# Minibinder mutants against a DUF4298 domain-containing protein

Target sequence: MPNYNPQELQQKYEQWCKLHRQQLEAQQQFLQAEALQNELKDYYLNLQWMTDRETDLPIEHSGDEYSIFSEDALWSMLSDHDELARKWMRLGLDAIDRK

Starting binder sequence: SMTIKEIEREIRKVFYDVIKEAQIKGNEAKAQQARDTLIAAILSEDKAGLERLLRQLQNILAAVKAQ

Predicted starting complex, target first:
Amino acid sequence: MPNYNPQELQQKYEQWCKLHRQQLEAQQQFLQAEALQNELKDYYLNLQWMTDRETDLPIEHSGDEYSIFSEDALWSMLSDHDELARKWMRLGLDAIDRK
Amino acid sequence: SMTIKEIEREIRKVFYDVIKEAQIKGNEAKAQQARDTLIAAILSEDKAGLERLLRQLQNILAAVKAQ
């Protein structure tokens, strides 16, 4: 027969609560990231992005992130956002299907 | 034959050629077709799909240039 430890289960419940709040925050961050992506996507699909890159338009960027004029930065951003959206969907479907 | 990276690089090149020519000709419909094609290429998972999308962009470019 199962032997439950209520104190240990209380700590597990509190850990679940913390993780749950973090996931709700992550959902809002995903929407904010999508809004930023949409603005950058409009620029990337515009001739102006290529013109600005070809003329070596000076911009400053942090050492942690690529320039938006790098060949792969905006391409990868669009691809990565879609992949993360698909991963969110798969996680949700898998959770619903588990019983 | 071309690698996936080489195909992607060529897709980018042809895309901006289309956008440039479509802007000169005032053809927003072809510009939008090119944007949709580029997005499909960014989301593509296989080489054959990328090759097909490259040909599609090349056809769009030829059509705008013939205008």

The site on the target, a DUF4298 domain-containing protein, was mostly helical. It combined nonpolar and aromatic residues, including Tyr44, Leu45, Leu47, Trp49, Met50 and Trp75, with acidic ones such as Glu71, Asp72 and Asp82. The 67-residue binder met it with helices 1 and 2.

All structures and effects described here were computed by modelling, and none was measured. Each mutant was made from and compared with the current lead, initially the starting binder.

## 1. p.Arg12Lys

The binder was changed by p.Arg12Lys in helix 1, where the arginine had formed salt bridges with target Glu71 and Asp72 and rested on Trp75. No net effect on binding was predicted, and the mutation was not kept. Lysine retained the Asp72 bridge and Trp75 contact and hydrogen-bonded to the Glu71 backbone, so one long cation apparently substituted for another.

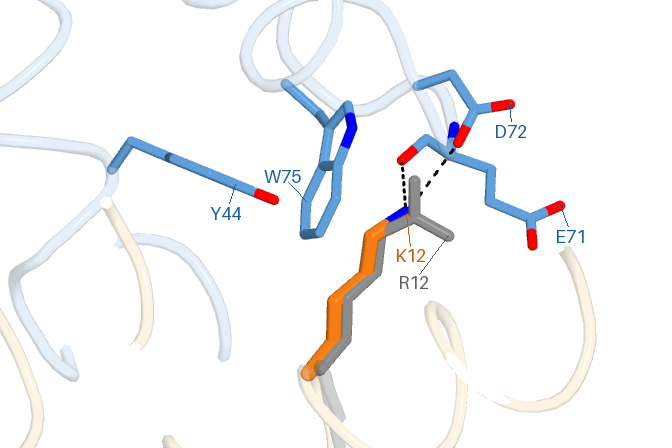
p.Arg12Lys, with the old side chain in gray, the new one in orange, and target Tyr44, Glu71, Asp72 and Trp75 in blue. These views use one predicted model apiece and draw its polar contacts as dashes; only those that persist from model to model count as bonds in the text.

## 2. p.Ile19Leu and p.Lys20Ala

Binder Ile19 and Lys20, in helix 1, both lay against target Leu47. Set against the current lead, the double mutant was a stronger predicted binder and replaced it. Both new residues still met Leu47, and binder Arg35 gained a hydrogen bond to the backbone of target Leu45. The helices may have settled more snugly, though neither mutation could be credited alone.

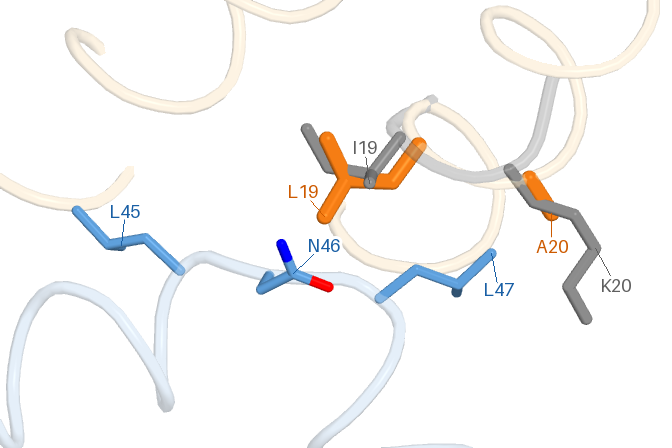
p.Ile19Leu and p.Lys20Ala beside target Leu45, Asn46 and Leu47.

## 3. p.Glu8Asp and p.Phe15Tyr

In helix 1, binder Glu8 touched target Trp75, and binder Phe15 touched target Leu45. The mutant was predicted to be strongly affinity-lowering and was dropped. It could not be placed reliably on the target, leaving open whether the shorter acid, the added hydroxyl or both were responsible.

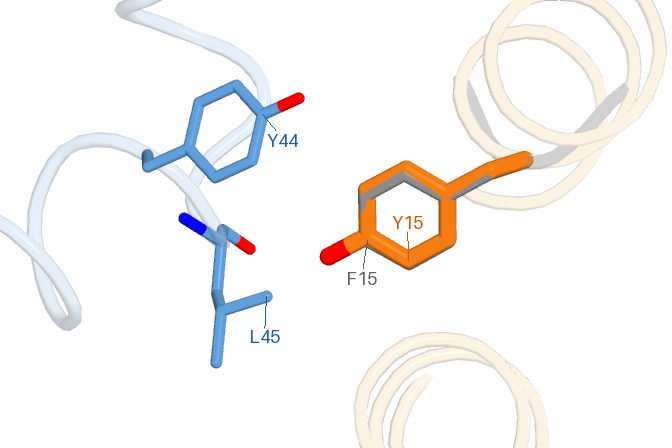
p.Phe15Tyr near target Tyr44 and Leu45, with the mutant laid onto the earlier design's pose.

## 4. p.Phe15Tyr

The binder received p.Phe15Tyr alone, altering the ring that sat on target Leu45. Severe impairment of predicted binding followed, and the current lead stayed. Again no dependable binding arrangement emerged. The hydroxyl alone was enough to cause a large loss, perhaps because it crowded a nonpolar space or was buried without a hydrogen-bond partner.

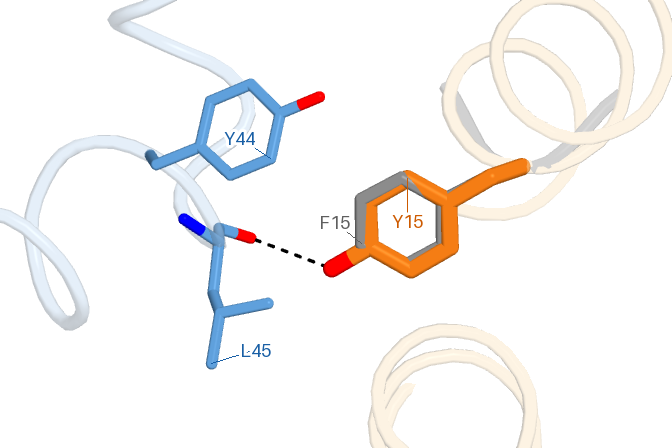
p.Phe15Tyr beside target Tyr44 and Leu45.

## 5. p.Ile39Leu

Binder Ile39, in helix 2, leaned on target Lys41 and Leu45. Compared with the current lead, the mutant was modelled as an equivalent binder and was not adopted. Leucine reached the same residues, suggesting that branching mattered little here when size and hydrophobicity were preserved.

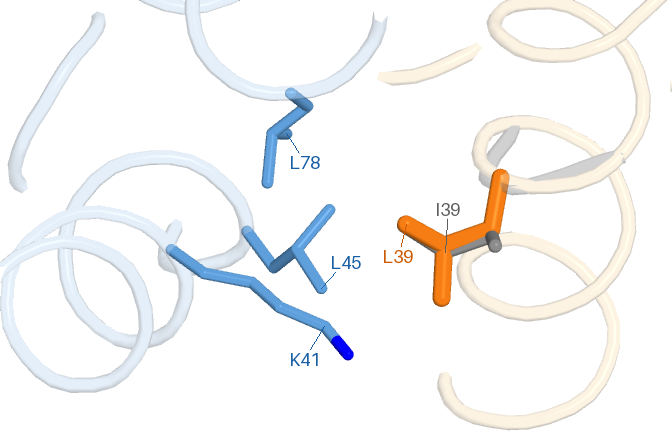
p.Ile39Leu with target Lys41, Leu45 and Leu78.

## 6. p.Leu38Trp

Binder Leu38, in helix 2, only grazed target Tyr44, Leu45 and Trp75. The prediction marked p.Leu38Trp as sharply affinity-lowering, and it was discarded. The modelled complex was too uncertain for contacts to be read, but tryptophan's rigid double ring may have exceeded the available room.

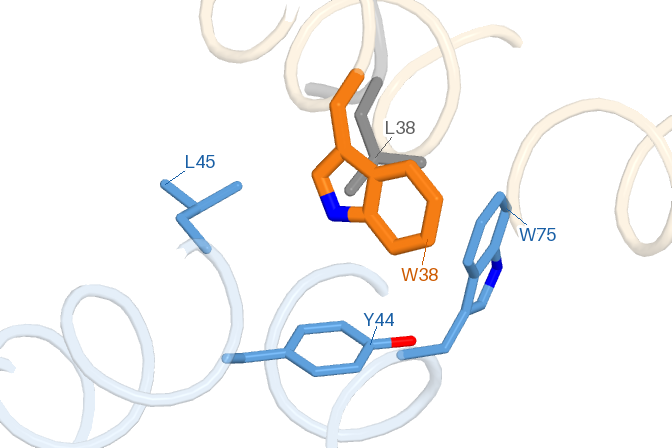
p.Leu38Trp with target Tyr44, Leu45 and Trp75.

## 7. p.Arg12Lys and p.Leu43Val

The binder was changed at Arg12, which engaged target Glu71, Asp72 and Trp75, and at Leu43 in helix 2, which touched target Asp82. Predicted binding showed no net change, and neither mutation was kept. Lys12 behaved as it had alone, Val43 still met Asp82, and binder Leu19 picked up target Asn46. Both conservative replacements seemed to preserve their roles.

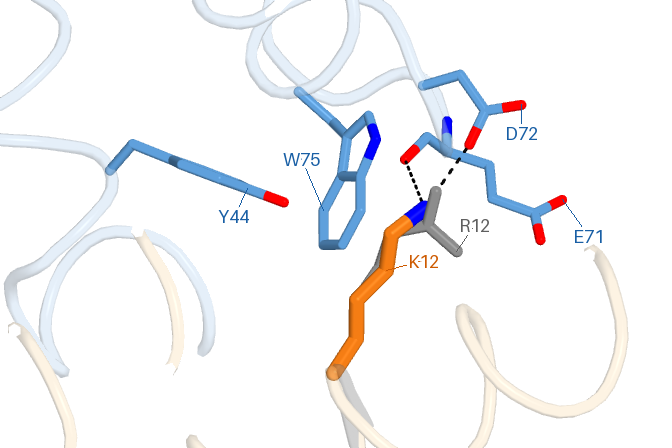
p.Arg12Lys with target Tyr44, Glu71, Asp72 and Trp75.

## 8. p.Glu45Lys

Binder Glu45, in the loop after helix 2, had no lasting contact with the target. Against the current lead, the mutant was a stronger predicted binder, and it was carried forward. Lys45 formed salt bridges with target Asp82 and Glu83. Reversing the charge beside these acids probably gained more than was lost by approaching the target's positive Arg86.

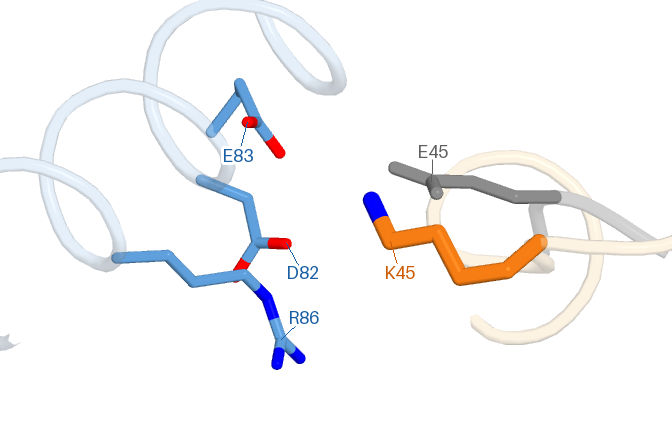
p.Glu45Lys with target Asp82, Glu83 and Arg86.

## 9. p.Tyr16Ala

Binder Tyr16, in helix 1, hydrogen-bonded to the backbone of target Tyr44 and lay against Trp49 and Met50. The mutation was computed to be strongly affinity-lowering and was rejected. Alanine retained only Met50. Binder Ala20 also lost target Leu47, while binder Glu8 came near the like-charged target Asp72. The tyrosine likely served as an anchor, combining broad packing with a directional bond.

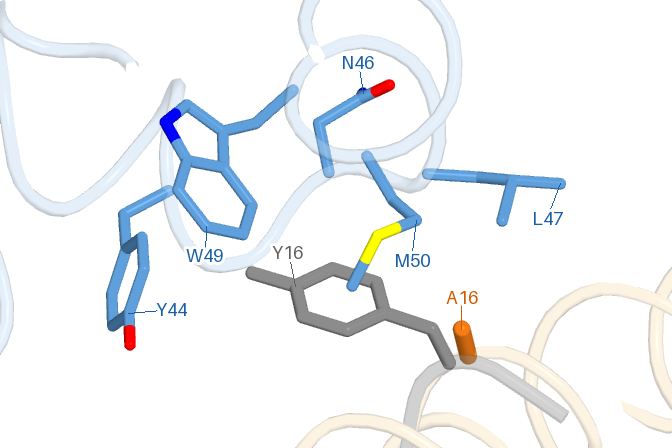
p.Tyr16Ala with target Tyr44, Leu47, Trp49 and Met50.

## 10. p.Leu38Ile

The binder was changed by p.Leu38Ile, at a residue that now rested on target Leu45. No net effect on predicted binding followed, so leucine remained. Isoleucine touched target Trp75 instead, apparently trading one nonpolar contact for another of similar value.

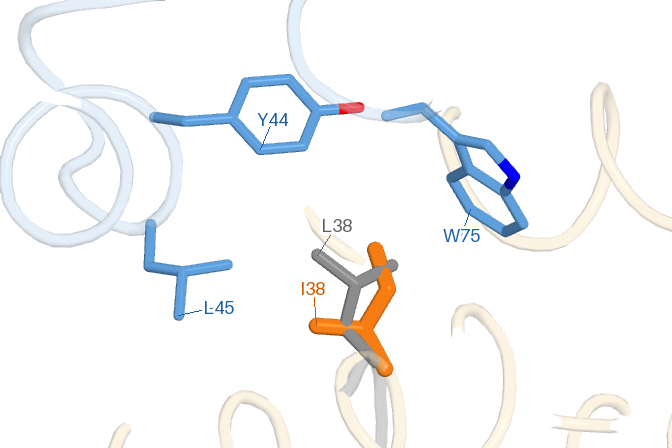
p.Leu38Ile with target Tyr44, Leu45 and Trp75.

## 11. p.Leu43Val

Binder Leu43, which lay against target Asp82, was this time mutated alone. The mutant was predicted to bind about as well as the current lead and was not retained. Valine kept the contact, while binder Leu38 gained target Trp75 and binder Arg12 lost its bridge to target Asp72. Leucine's extra length seemed unnecessary.

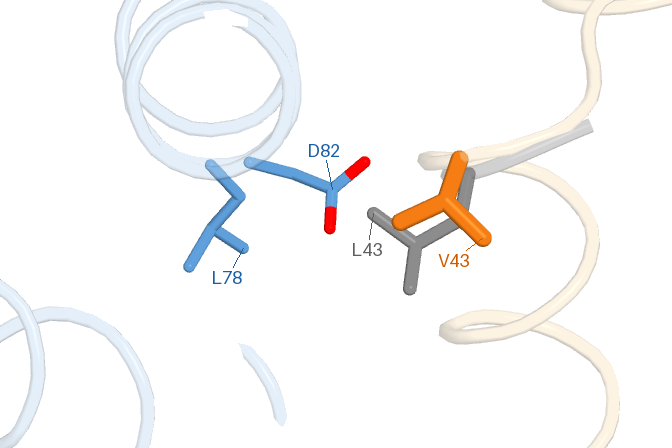
p.Leu43Val beside target Leu78 and Asp82.

## 12. p.Arg12Val

Binder Arg12 paired with target Glu71 and Asp72 and lay on Trp75. Its replacement by valine was computed to be affinity-preserving, leaving the current lead in place. Valine kept only Trp75. Elsewhere, binder Tyr16 gained target Leu47 and binder Ile11 lost target Trp75. The salt bridges apparently offered little net benefit, as can happen when water competes for charged groups.

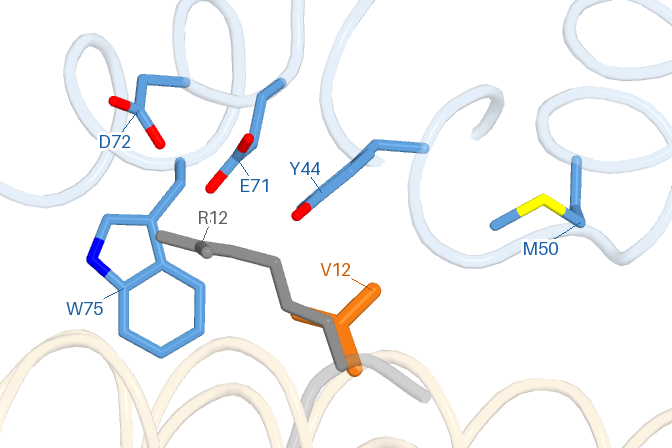
p.Arg12Val with target Glu71, Asp72 and Trp75.

## 13. p.Arg9Asn and p.Leu19Phe

The binder was changed in helix 1 at Arg9, which touched and formed a salt bridge with target Glu71, and at Leu19, which met target Asn46 and Leu47. Predicted binding was greatly impaired, and the pair was dropped. No trustworthy placement was obtained. The lost charge, the bulkier ring or both could have been the cause.

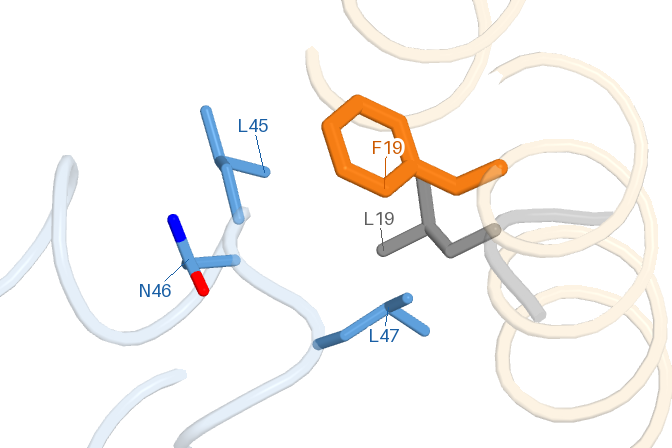
p.Leu19Phe beside target Leu45, Asn46 and Leu47.

## 14. p.Leu38Phe

Binder Leu38 rested on target Leu45 in the current lead. By comparison, p.Leu38Phe was a stronger predicted binder, and it became the current lead. The ring reached target Tyr44, Leu45 and Trp75 together. It plausibly filled a hollow that leucine and isoleucine occupied only partly and that could not accommodate tryptophan.

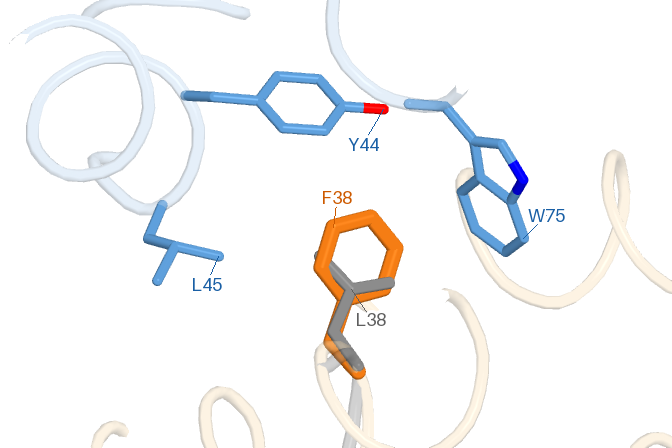
p.Leu38Phe with target Tyr44, Leu45 and Trp75.

## 15. p.Ile11His and p.Arg12Trp

Binder Ile11 and Arg12, in helix 1, both touched target Trp75, and the arginine also bridged to target Glu71. The mutant was predicted to be affinity-lowering and was not kept. His11 stayed on Trp75, whereas Trp12 turned to target Trp49, Met50 and Arg53. Binder Lys5 gained a salt bridge with target Asp72. Poorer nonpolar cover of Trp75 might have explained the loss, but the mutations were not tested separately.

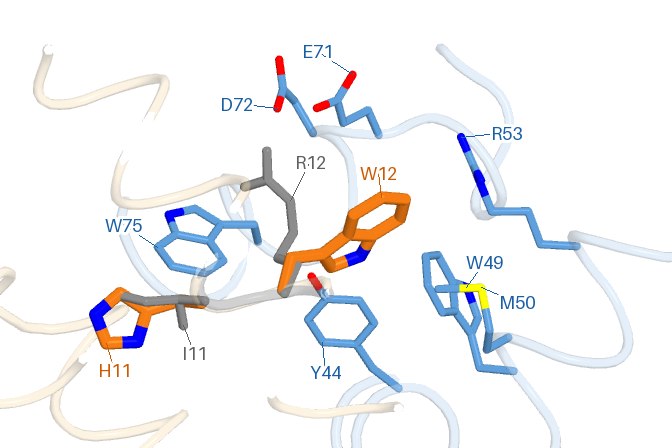
p.Ile11His and p.Arg12Trp with target Trp49, Met50, Arg53, Glu71 and Trp75.

## 16. p.Glu8Trp

The binder was changed by p.Glu8Trp, where the glutamate had lain against target Trp75. A large impairment of predicted binding followed, and the current lead stayed. Trp8 still touched Trp75, but binder Ile11 and Arg12 no longer did. Arg12 also exchanged its salt bridge with target Glu71 for a backbone hydrogen bond, met target Trp49 and neared the target's positive Arg53. The bulky ring probably displaced its neighbours.

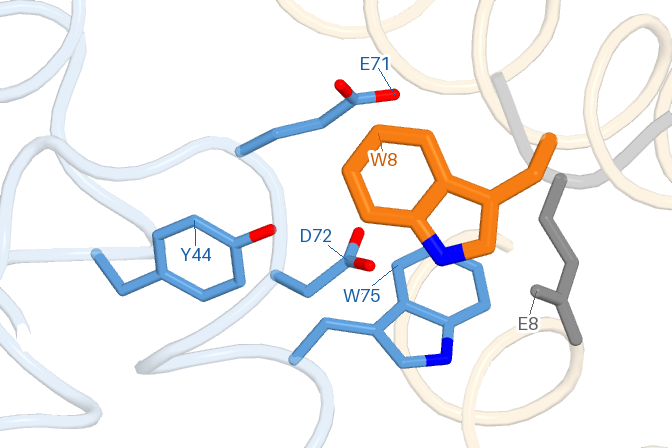
p.Glu8Trp with target Tyr44, Glu71, Asp72 and Trp75.

## 17. p.Tyr16Gly

Binder Tyr16 bonded to the backbone of target Tyr44 and contacted Trp49 and Met50. Set against the current lead, the mutant was a far weaker predicted binder and was discarded. Glycine only brushed target Leu47 and Met50, and binder Gln23 replaced Ala20 against Leu47. As with alanine, losing the ring and hydroxyl was the likely cause, possibly compounded by glycine's tendency to loosen helices.

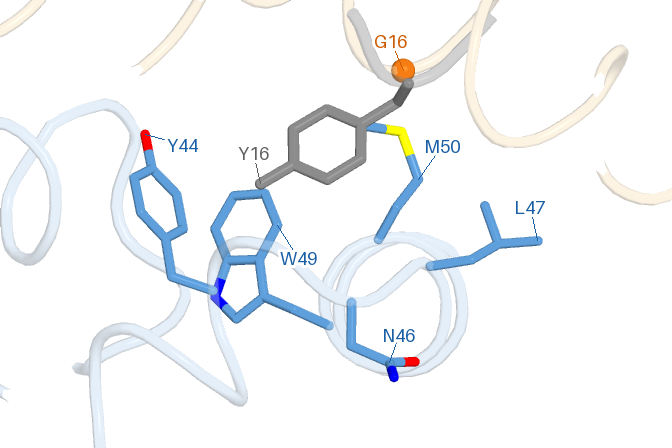
p.Tyr16Gly with target Tyr44, Leu47, Trp49 and Met50.

## Final design

Mutant 14 ranked best overall, carrying p.Ile19Leu, p.Lys20Ala, p.Leu38Phe and p.Glu45Lys. Its predicted binding was far better than that of the starting binder, and its interface was modelled with confidence.

Final binder sequence: SMTIKEIEREIRKVFYDVLAEAQIKGNEAKAQQARDTFIAAILSKDKAGLERLLRQLQNILAAVKAQ

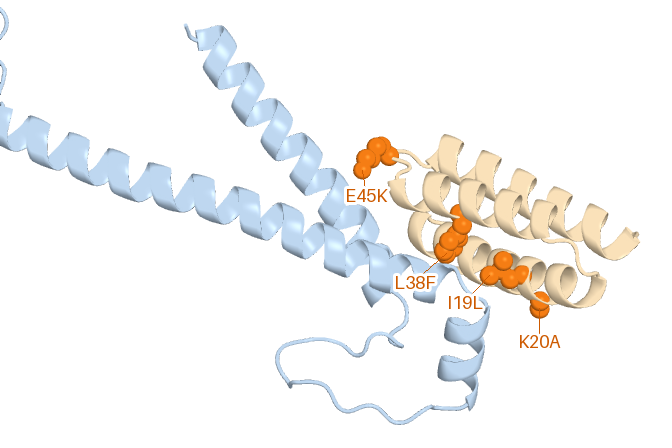
The final complex, with the target in pale blue, the binder in pale orange and side chains that differ from the start as orange spheres.

## What the predictions favored

The predictions favored a closely fitted aromatic core on the binder: Phe15 on target Leu45, Phe38 among target Tyr44, Leu45 and Trp75, and Tyr16 against target Trp49 and Met50, with a hydrogen bond to the Tyr44 backbone. Aliphatic residues surrounded it. Binder Leu19 and Ala20 were favored as a pair on target Leu47, and binder Ile42, never varied, covered target Trp75, Leu78 and Ser79. Binder position 39 accepted isoleucine or leucine, and position 43 leucine or valine.

The value of charge depended on location. Lysine was preferred to glutamate at binder position 45, facing target Asp82 and Glu83. Binder position 12 did about equally well with arginine, lysine or valine, all of which touched target Trp75.

The predictions argued against stripping the ring from binder position 16, adding a hydroxyl at 15, or placing tryptophan at 8 or 38. They also disfavored p.Arg9Asn with p.Leu19Phe and p.Ile11His with p.Arg12Trp, although those mutations were assessed only as pairs.